# Substitutions in a nanobody against the molybdopterin synthase sulfur carrier subunit

The target was the molybdopterin synthase sulfur carrier subunit from Actinomycetes.

Target sequence: MQLTVRYFAGARAAAGRTEETAPAGRSLDELTTELAERHGERLAAVLRVASFLVDGVACHDRQVPLPAGATIDVLPPFAGG

Starting nanobody, numbered sequentially: QVQLQESGGGLVQAGGSLRLSCTASGRTSSIYDMGWFRQAPGKEREFVATVDLSDGIADYADSVKGRFTISRDNAKNTVYLQMNSLKPEDTAVYYCAAWEFQEDEGVTVTDYWGQGTQVTVSS

The predicted pose of the binder on its target:
Amino acid sequence: MQLTVRYFAGARAAAGRTEETAPAGRSLDELTTELAERHGERLAAVLRVASFLVDGVACHDRQVPLPAGATIDVLPPFAGG
Amino acid sequence: QVQLQESGGGLVQAGGSLRLSCTASGRTSSIYDMGWFRQAPGKEREFVATVDLSDGIADYADSVKGRFTISRDNAKNTVYLQMNSLKPEDTAVYYCAAWEFQEDEGVTVTDYWGQGTQVTVSS
């Protein structure tokens, strides 16, 4: 099953769309690398600092394989000042 | 540099409403998004809502859809968060945030944050 990526805020602006699909069998690291290659420098910058939800749950480990058919939310960074 | 000033927090009974404001000042012309996050004690900061300053499209966390509305006044560099049907679980410090792209040595995202405003919803 494919992954569904939902882009929020600046990620949406940088990707030029609200959502897209990606091949299954990815970690967040692998997914974000492929999405950055697909869309360019602005999305790459956003993805380096983004926060992620996997099926609505915060995911901090970018190396764990994503569940088949998962929905990945790309959110603005949470770095508090 | 950008400064963010929040206002409108306070104590309210469950079912009530509050309206938060956040005004941006300084070098604001390159900001592309503004929005709100919140953090309850012992929990991670969580996304609430954002609005795109160019096209006005808003995004909401699932937990607040239908109850909260973000809006903007570009002439005043201000965004508002209208919070209706408040619940005790909405209790948190609410932070205004803004984001811009910086393209000095490649593309990076710079974020700006307010000091936070306390919202307390009593039962």
């Amino acid at each position: 099953m494919q992954l569904t990526v939902r882009y929020f805020a600046g990620a949406r602006a940088a990707a030029g769309r609200t959502e897209e699909t990606a091949p299954a069998g990815r970690s967040l690291d692998e997914l974000t690398t492929e999405l950055a290659e697909r869309h360019g420098e602005r999305l790459a910058a956003v993805l380096r600092v983004a926060s992620f939800l996997v099926d609505g749950v915060a995911c901090h480990d970018r190396q764990v394989p994503l569940p088949a058919g998962a929905t990945i939310d790309v959110l603005p960074p949470f770095a508090g000042g | 540099q950008v400064q963010l000033q929040e206002s409108g927090g306070g104590l309210v009974q469950a079912g009530g409403s509050l309206r938060l404001s956040c005004t941006a000042s300084g070098r604001t012309s390159s900001i592309y998004d503004m929005g709100w996050f919140r953090q309850a004690p012992g929990k991670e900061r969580e996304f609430v809502a954002t609005v795109d300053l160019s096209d006005g499209i808003a995004d909401y966390a699932d937990s607040v859809k239908g109850r909260f509305t973000i809006s903007r006044d570009n002439a005043k560099n201000t965004v508002y968060l209208q919070m209706n049907s408040l619940k005790p679980e909405d209790t948190a410090v609410y932070y205004c945030a803004a984001w811009e792209f910086q393209e000095d040595e490649g593309v990076t995202v710079t974020d700006y944050w307010g000091q936070g405003t306390q919202v307390t919803v009593s039962s």

All structures and binding outcomes here were predicted, not measured.

## Design 1: Y32F, D55F, V109T

Carrying Y32F, D55F and V109T, the binder was predicted to bind worse than the starting design, which remained the incumbent. Binder Y32 (CDR1) had touched target G10, V109 (CDR3) had rested against target A45 and V46, and D55 (CDR2) had no stable partner. Threonine may suit that nonpolar patch poorly, but the variant could not be placed reliably.

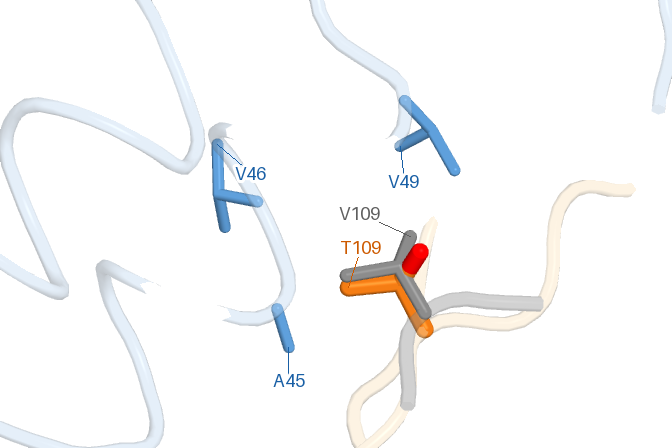
V109T near target A45, V46 and V49, with the old side chain gray, the new one orange and target residues blue. These views use one predicted model apiece and draw its polar contacts as dashes; the text follows the consensus of the predictions, so the two can differ.

## Design 2: Y32L, W99S

Y32L with W99S appeared highly unfavorable to predicted binding. No reliable complex emerged. Binder W99 (CDR3) had lain against target P76 and P77, and serine plausibly offered these prolines too little surface, although Y32L may have contributed.

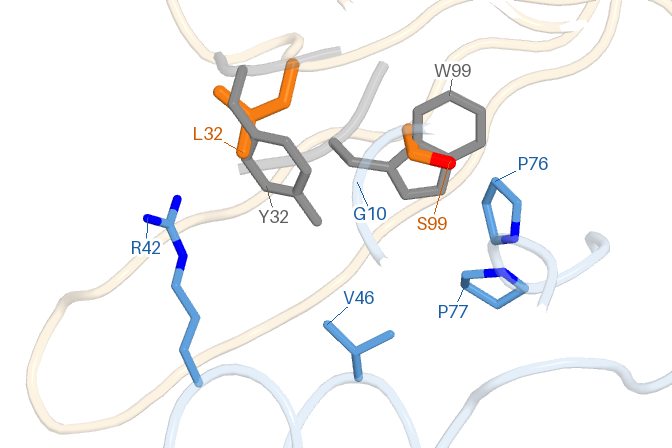
W99S and Y32L with target G10, R42, V46, P76 and P77.

## Design 3: I57Y

With I57Y, the complex was expected to be more stable, and this design became the incumbent. Both residues at this CDR2 position contacted target R12, but an aromatic ring may offer arginine a broader face and a cation–π interaction. Binder F47 also gained contact with target P76.

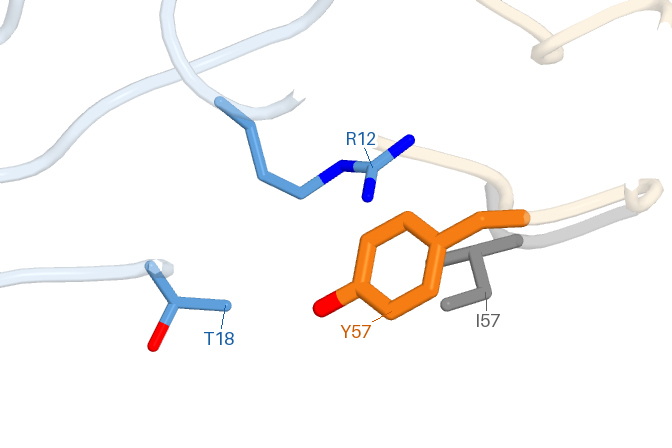
I57Y with target R12 and T18.

## Design 4: D33E, F101W, V107L

D33E, F101W and V107L together made little difference to predicted binding and were not retained. Binder E33 (CDR1) still touched target A9 but lost the hydrogen bond to the G10 backbone. In CDR3, W101 kept target R42 and V46, while L107 kept target E41, R42, A45 and a backbone hydrogen bond to R48. Any benefit from larger side chains may have been offset as binder D52 and E103 lost salt bridges to target R12 and R42, respectively.

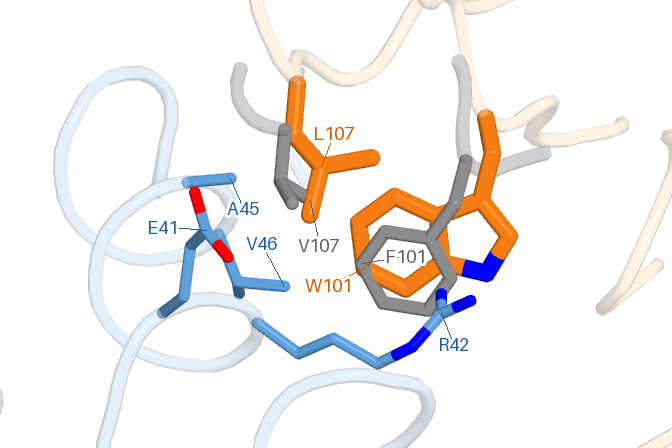
V107L and F101W with target E41, R42, A45 and V46.

## Design 5: F101Y, T108D

Carrying F101Y and T108D, the binder was predicted to bind worse than the incumbent. Binder Y101 left target R42 and V46 and only grazed G10, suggesting that its hydroxyl was poorly accommodated. In CDR3, D108 lost threonine's faint contact with target A45 and R48. Binder F37 and F47 also parted from target P76.

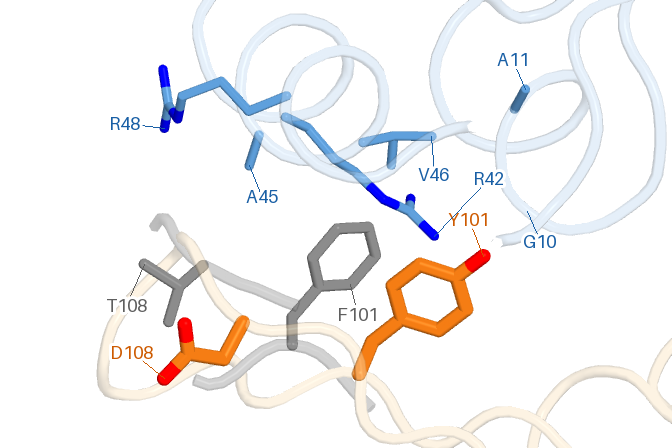
F101Y and T108D with target G10, R42, A45, V46 and R48.

## Design 6: D33E, W99F, F101W

D33E, W99F and F101W appeared favorable to modelled binding, and all were carried forward. Binder F99 preserved contact with target P76 and P77, and E33 and W101 behaved as in design 4. That comparison hints that the smaller ring at 99 fitted better, but the designs also differed at 107.

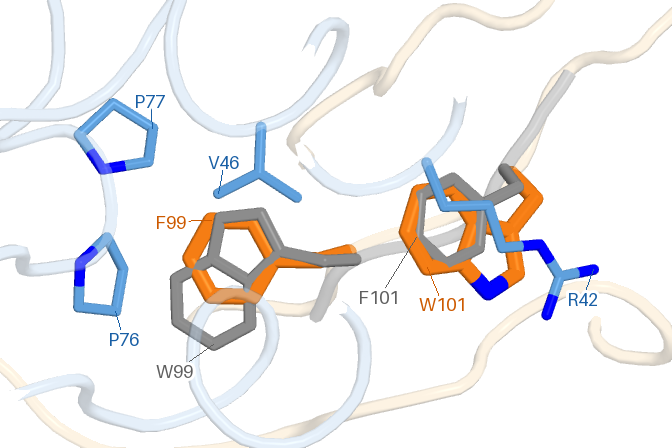
F101W and W99F with target R42, V46, P76 and P77.

## Design 7: D59F

With D59F, the complex was expected to be much less stable. Binder D59 (CDR2) had touched target F8, hydrogen-bonded to the A9 backbone and formed a salt bridge with R12. Phenylalanine spread across target Y7, F8, A9 and R12 but made neither polar interaction. Added packing apparently could not replace them, even with binder D52 and D55 now pairing with target R12.

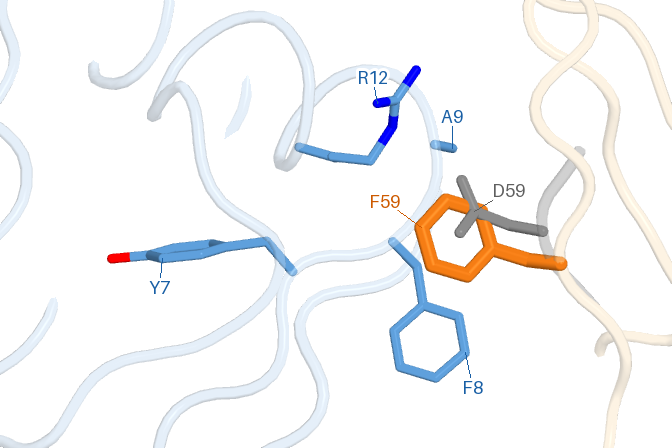
D59F with target Y7, F8, A9 and R12.

## Design 8: Y32F, V107L

Y32F with V107L was a predicted gain for binding, and both entered the incumbent. Binder F32 only brushed target G10, while L107 kept valine's contacts along the target helix bearing E41, R42 and A45. Binder E33 regained its hydrogen bond to the target G10 backbone and D59 settled against target R12, although E103 lost its salt bridge. Neither substitution could be credited alone.

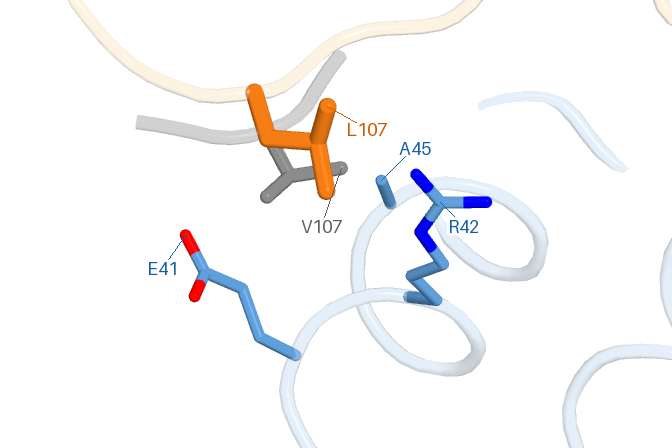
V107L with target E41, R42 and A45.

## Design 9: Y57F, D59N

Carrying Y57F and D59N, the binder was predicted to bind far worse than the incumbent. Binder F57 still contacted target R12. N59 retained the hydrogen bond to the target A9 backbone but, being neutral, lost the R12 salt bridge. This suggested that charge mattered at 59, though removing the hydroxyl at 57 may also have been costly.

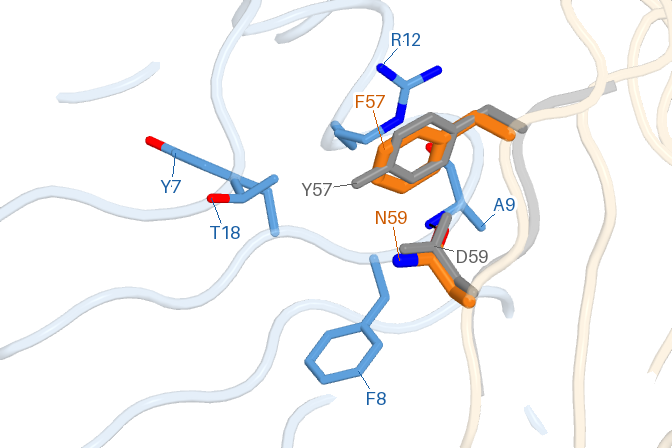
D59N and Y57F with target Y7, F8, A9, R12 and T18.

## Design 10: T50D, Y57F, T108S

T50D, Y57F and T108S appeared strongly unfavorable to computed binding. Their contacts changed little: binder position 50 (CDR2) still met target A9, 57 met R12, and 108 skimmed A45 and R48. A carboxylate against alanine may have been expensive to bury, but this was not tested alone.

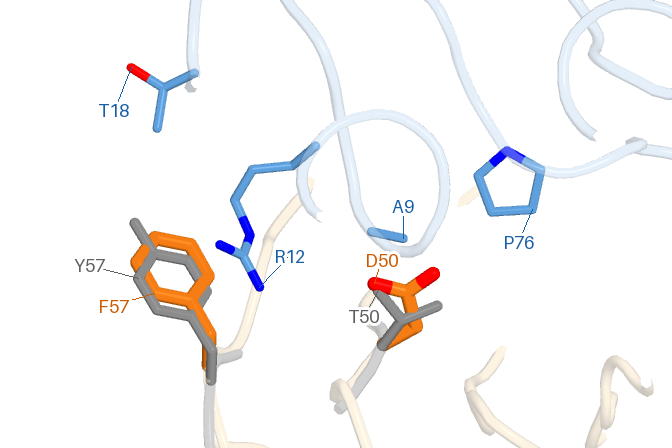
T50D and Y57F with target A9, R12, T18 and P76.

## Design 11: T50V, D59Q, L107T

With T50V, D59Q and L107T, the complex was expected to be less stable. Binder V50 and T107 kept their predecessors' partners. Q59 hydrogen-bonded to the backbone of target Y7 and A9 but lost R12, again consistent with a need for aspartate's charge.

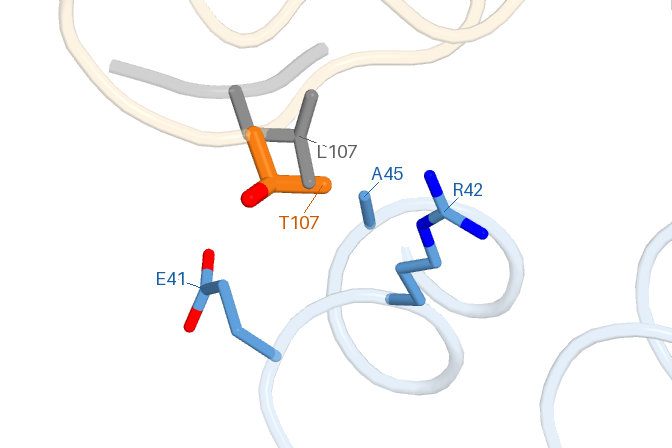
L107T with target E41, R42 and A45.

## Design 12: Y57D, F99W, L107F

Y57D, F99W and L107F amounted to a large predicted loss for binding. Binder D57 traded packing on target R12 for a salt bridge, and W99 added a hydrogen bond to the target P77 backbone. F107, however, scarcely reached target E41 and A45 and lost the backbone hydrogen bond to R48, suggesting that the ring was too bulky.

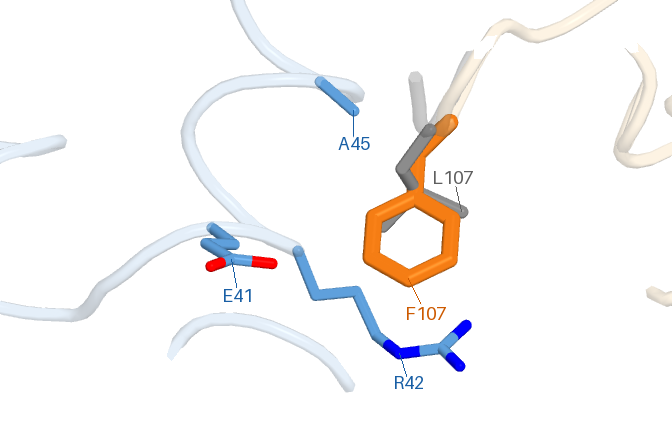
L107F with target E41, R42 and A45.

## Design 13: D59E, F99S

Carrying D59E and F99S, the binder was predicted to bind far worse, and its placement was uncertain. Glutamate preserved the charge, so either its extra length or the loss of the ring against target P76 and P77 could have been responsible.

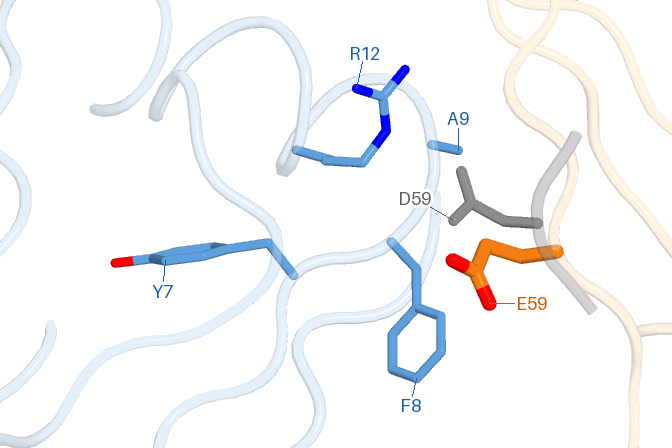
D59E with target Y7, F8, A9 and R12.

## Design 14: T50I, Y57E, D111M

T50I, Y57E and D111M appeared very unfavorable to predicted binding. Binder I50 added contact with target P76, and M111 (CDR3) packed against target P77, which aspartate had only grazed. However, E57 nearly lost target R12, and binder F47 left target F8. Acidic residues at 57 thus seemed poor replacements for tyrosine, though neither was tested alone.

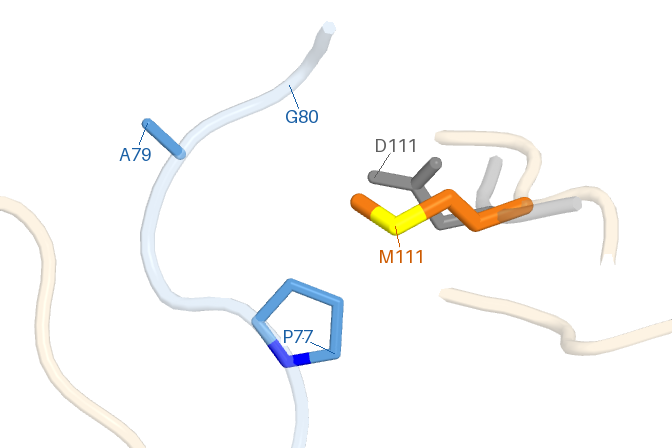
D111M with target P77, A79 and G80.

## Design 15: E33F, D111W

With E33F and D111W, the complex was expected to be much less stable, and no dependable structure was obtained. Phenylalanine could not reproduce the side-chain hydrogen bonding available to binder E33 near target G10, and tryptophan may have crowded target P77 and A79.

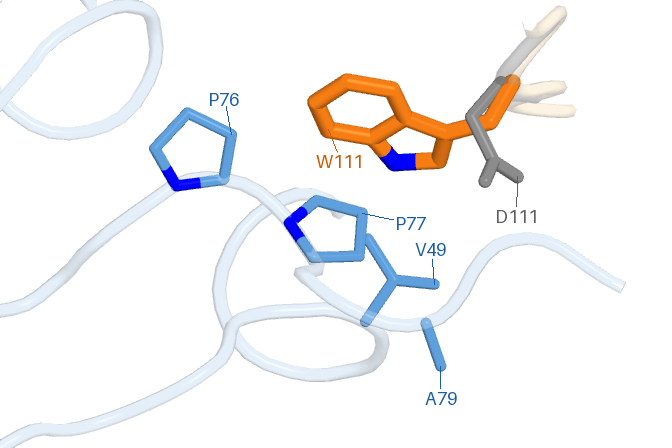
D111W laid onto the earlier design's pose, with target V49, P76, P77 and A79.

## Design 16: D59M, L107R

D59M with L107R was a large predicted loss for binding and left the pose unresolved. Methionine removed the charge facing target R12, while arginine put a positive charge near target R42 and R48. Either could have been disruptive.

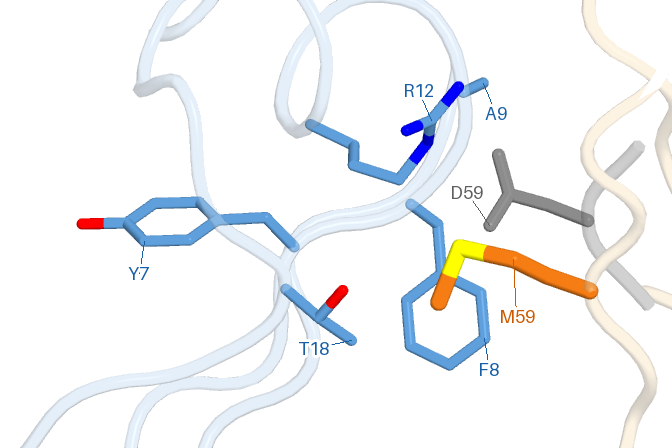
D59M with target Y7, F8, A9, R12 and T18.

## Design 17: E33Y, D59N

Carrying E33Y and D59N, the binder was predicted to bind far worse than the incumbent and could not be positioned with confidence. Both substitutions removed carboxylates facing target A9, G10 and R12, probably weakening that polar anchor.

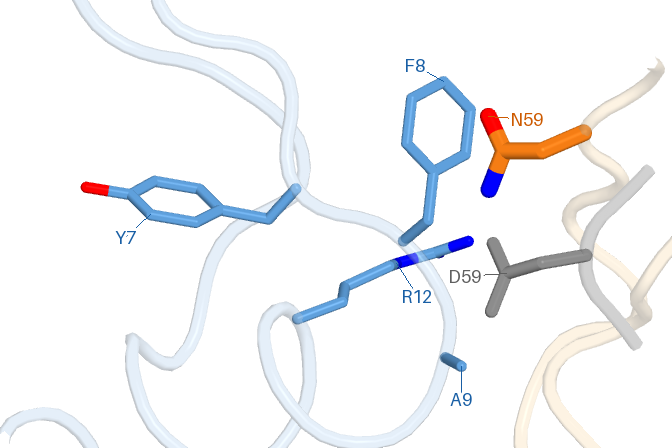
D59N with target Y7, F8, A9 and R12.

## Design 18: L53W, T108F

L53W with T108F appeared favorable to predicted binding, and both were retained. Binder position 53 (CDR2) had no stable target partner before or after, and F108, like threonine, only skimmed target A45 and R48. The contacts did not explain the gain.

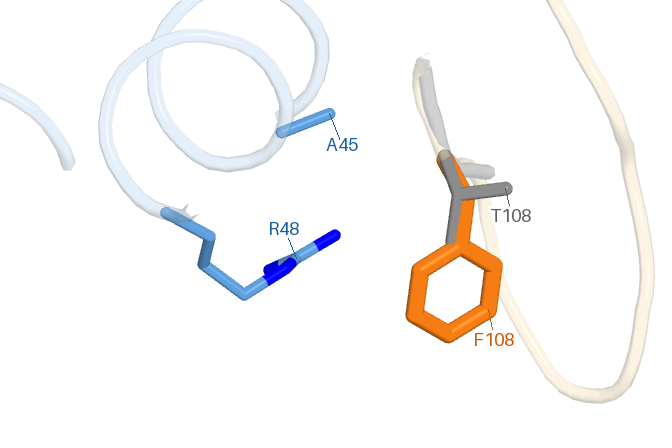
T108F with target A45 and R48.

## Final design

Design 18 was the best overall, with a confidently modelled interface and far better predicted binding than the start. It carried Y32F, D33E, L53W, I57Y, W99F, F101W, V107L and T108F.

Final sequence: QVQLQESGGGLVQAGGSLRLSCTASGRTSSIFEMGWFRQAPGKEREFVATVDWSDGYADYADSVKGRFTISRDNAKNTVYLQMNSLKPEDTAVYYCAAFEWQEDEGLFVTDYWGQGTQVTVSS

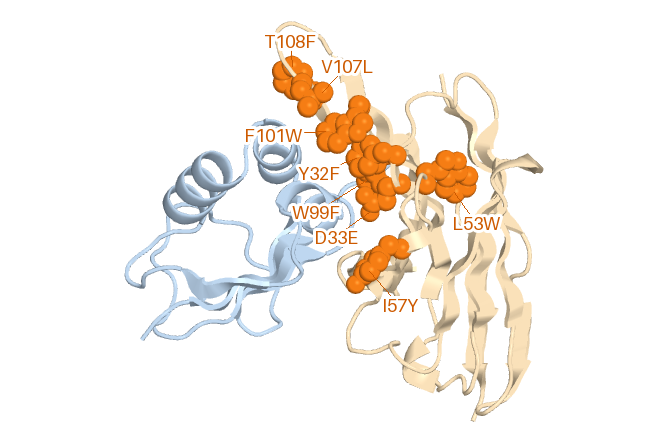
The final complex, with the target pale blue, the binder pale orange and side chains differing from the start as orange spheres.

## What the predictions favored

Near target A9 and R12, the predictions favored aspartate at binder 59 and tyrosine at 57, the only positions with substitutions tested alone. Every design replacing D59 fared worse, even when binder D52 and D55 paired with target R12. An acidic residue at binder 33 and threonine at 50 completed this patch.

Elsewhere they favored mostly nonpolar side chains: phenylalanine at binder 99 against target P76 and P77, and W101, L107 and V109 along the target helix spanning E41 to V49. Binder framework residues F37, R45, F47 and W113, never varied, covered target F8 and much of L75 to G80.

On the weaker evidence of combined substitutions, the predictions argued against serine at binder 99, tyrosine at 101, phenylalanine or arginine at 107, acids at 50 or 57, and aromatics at 33.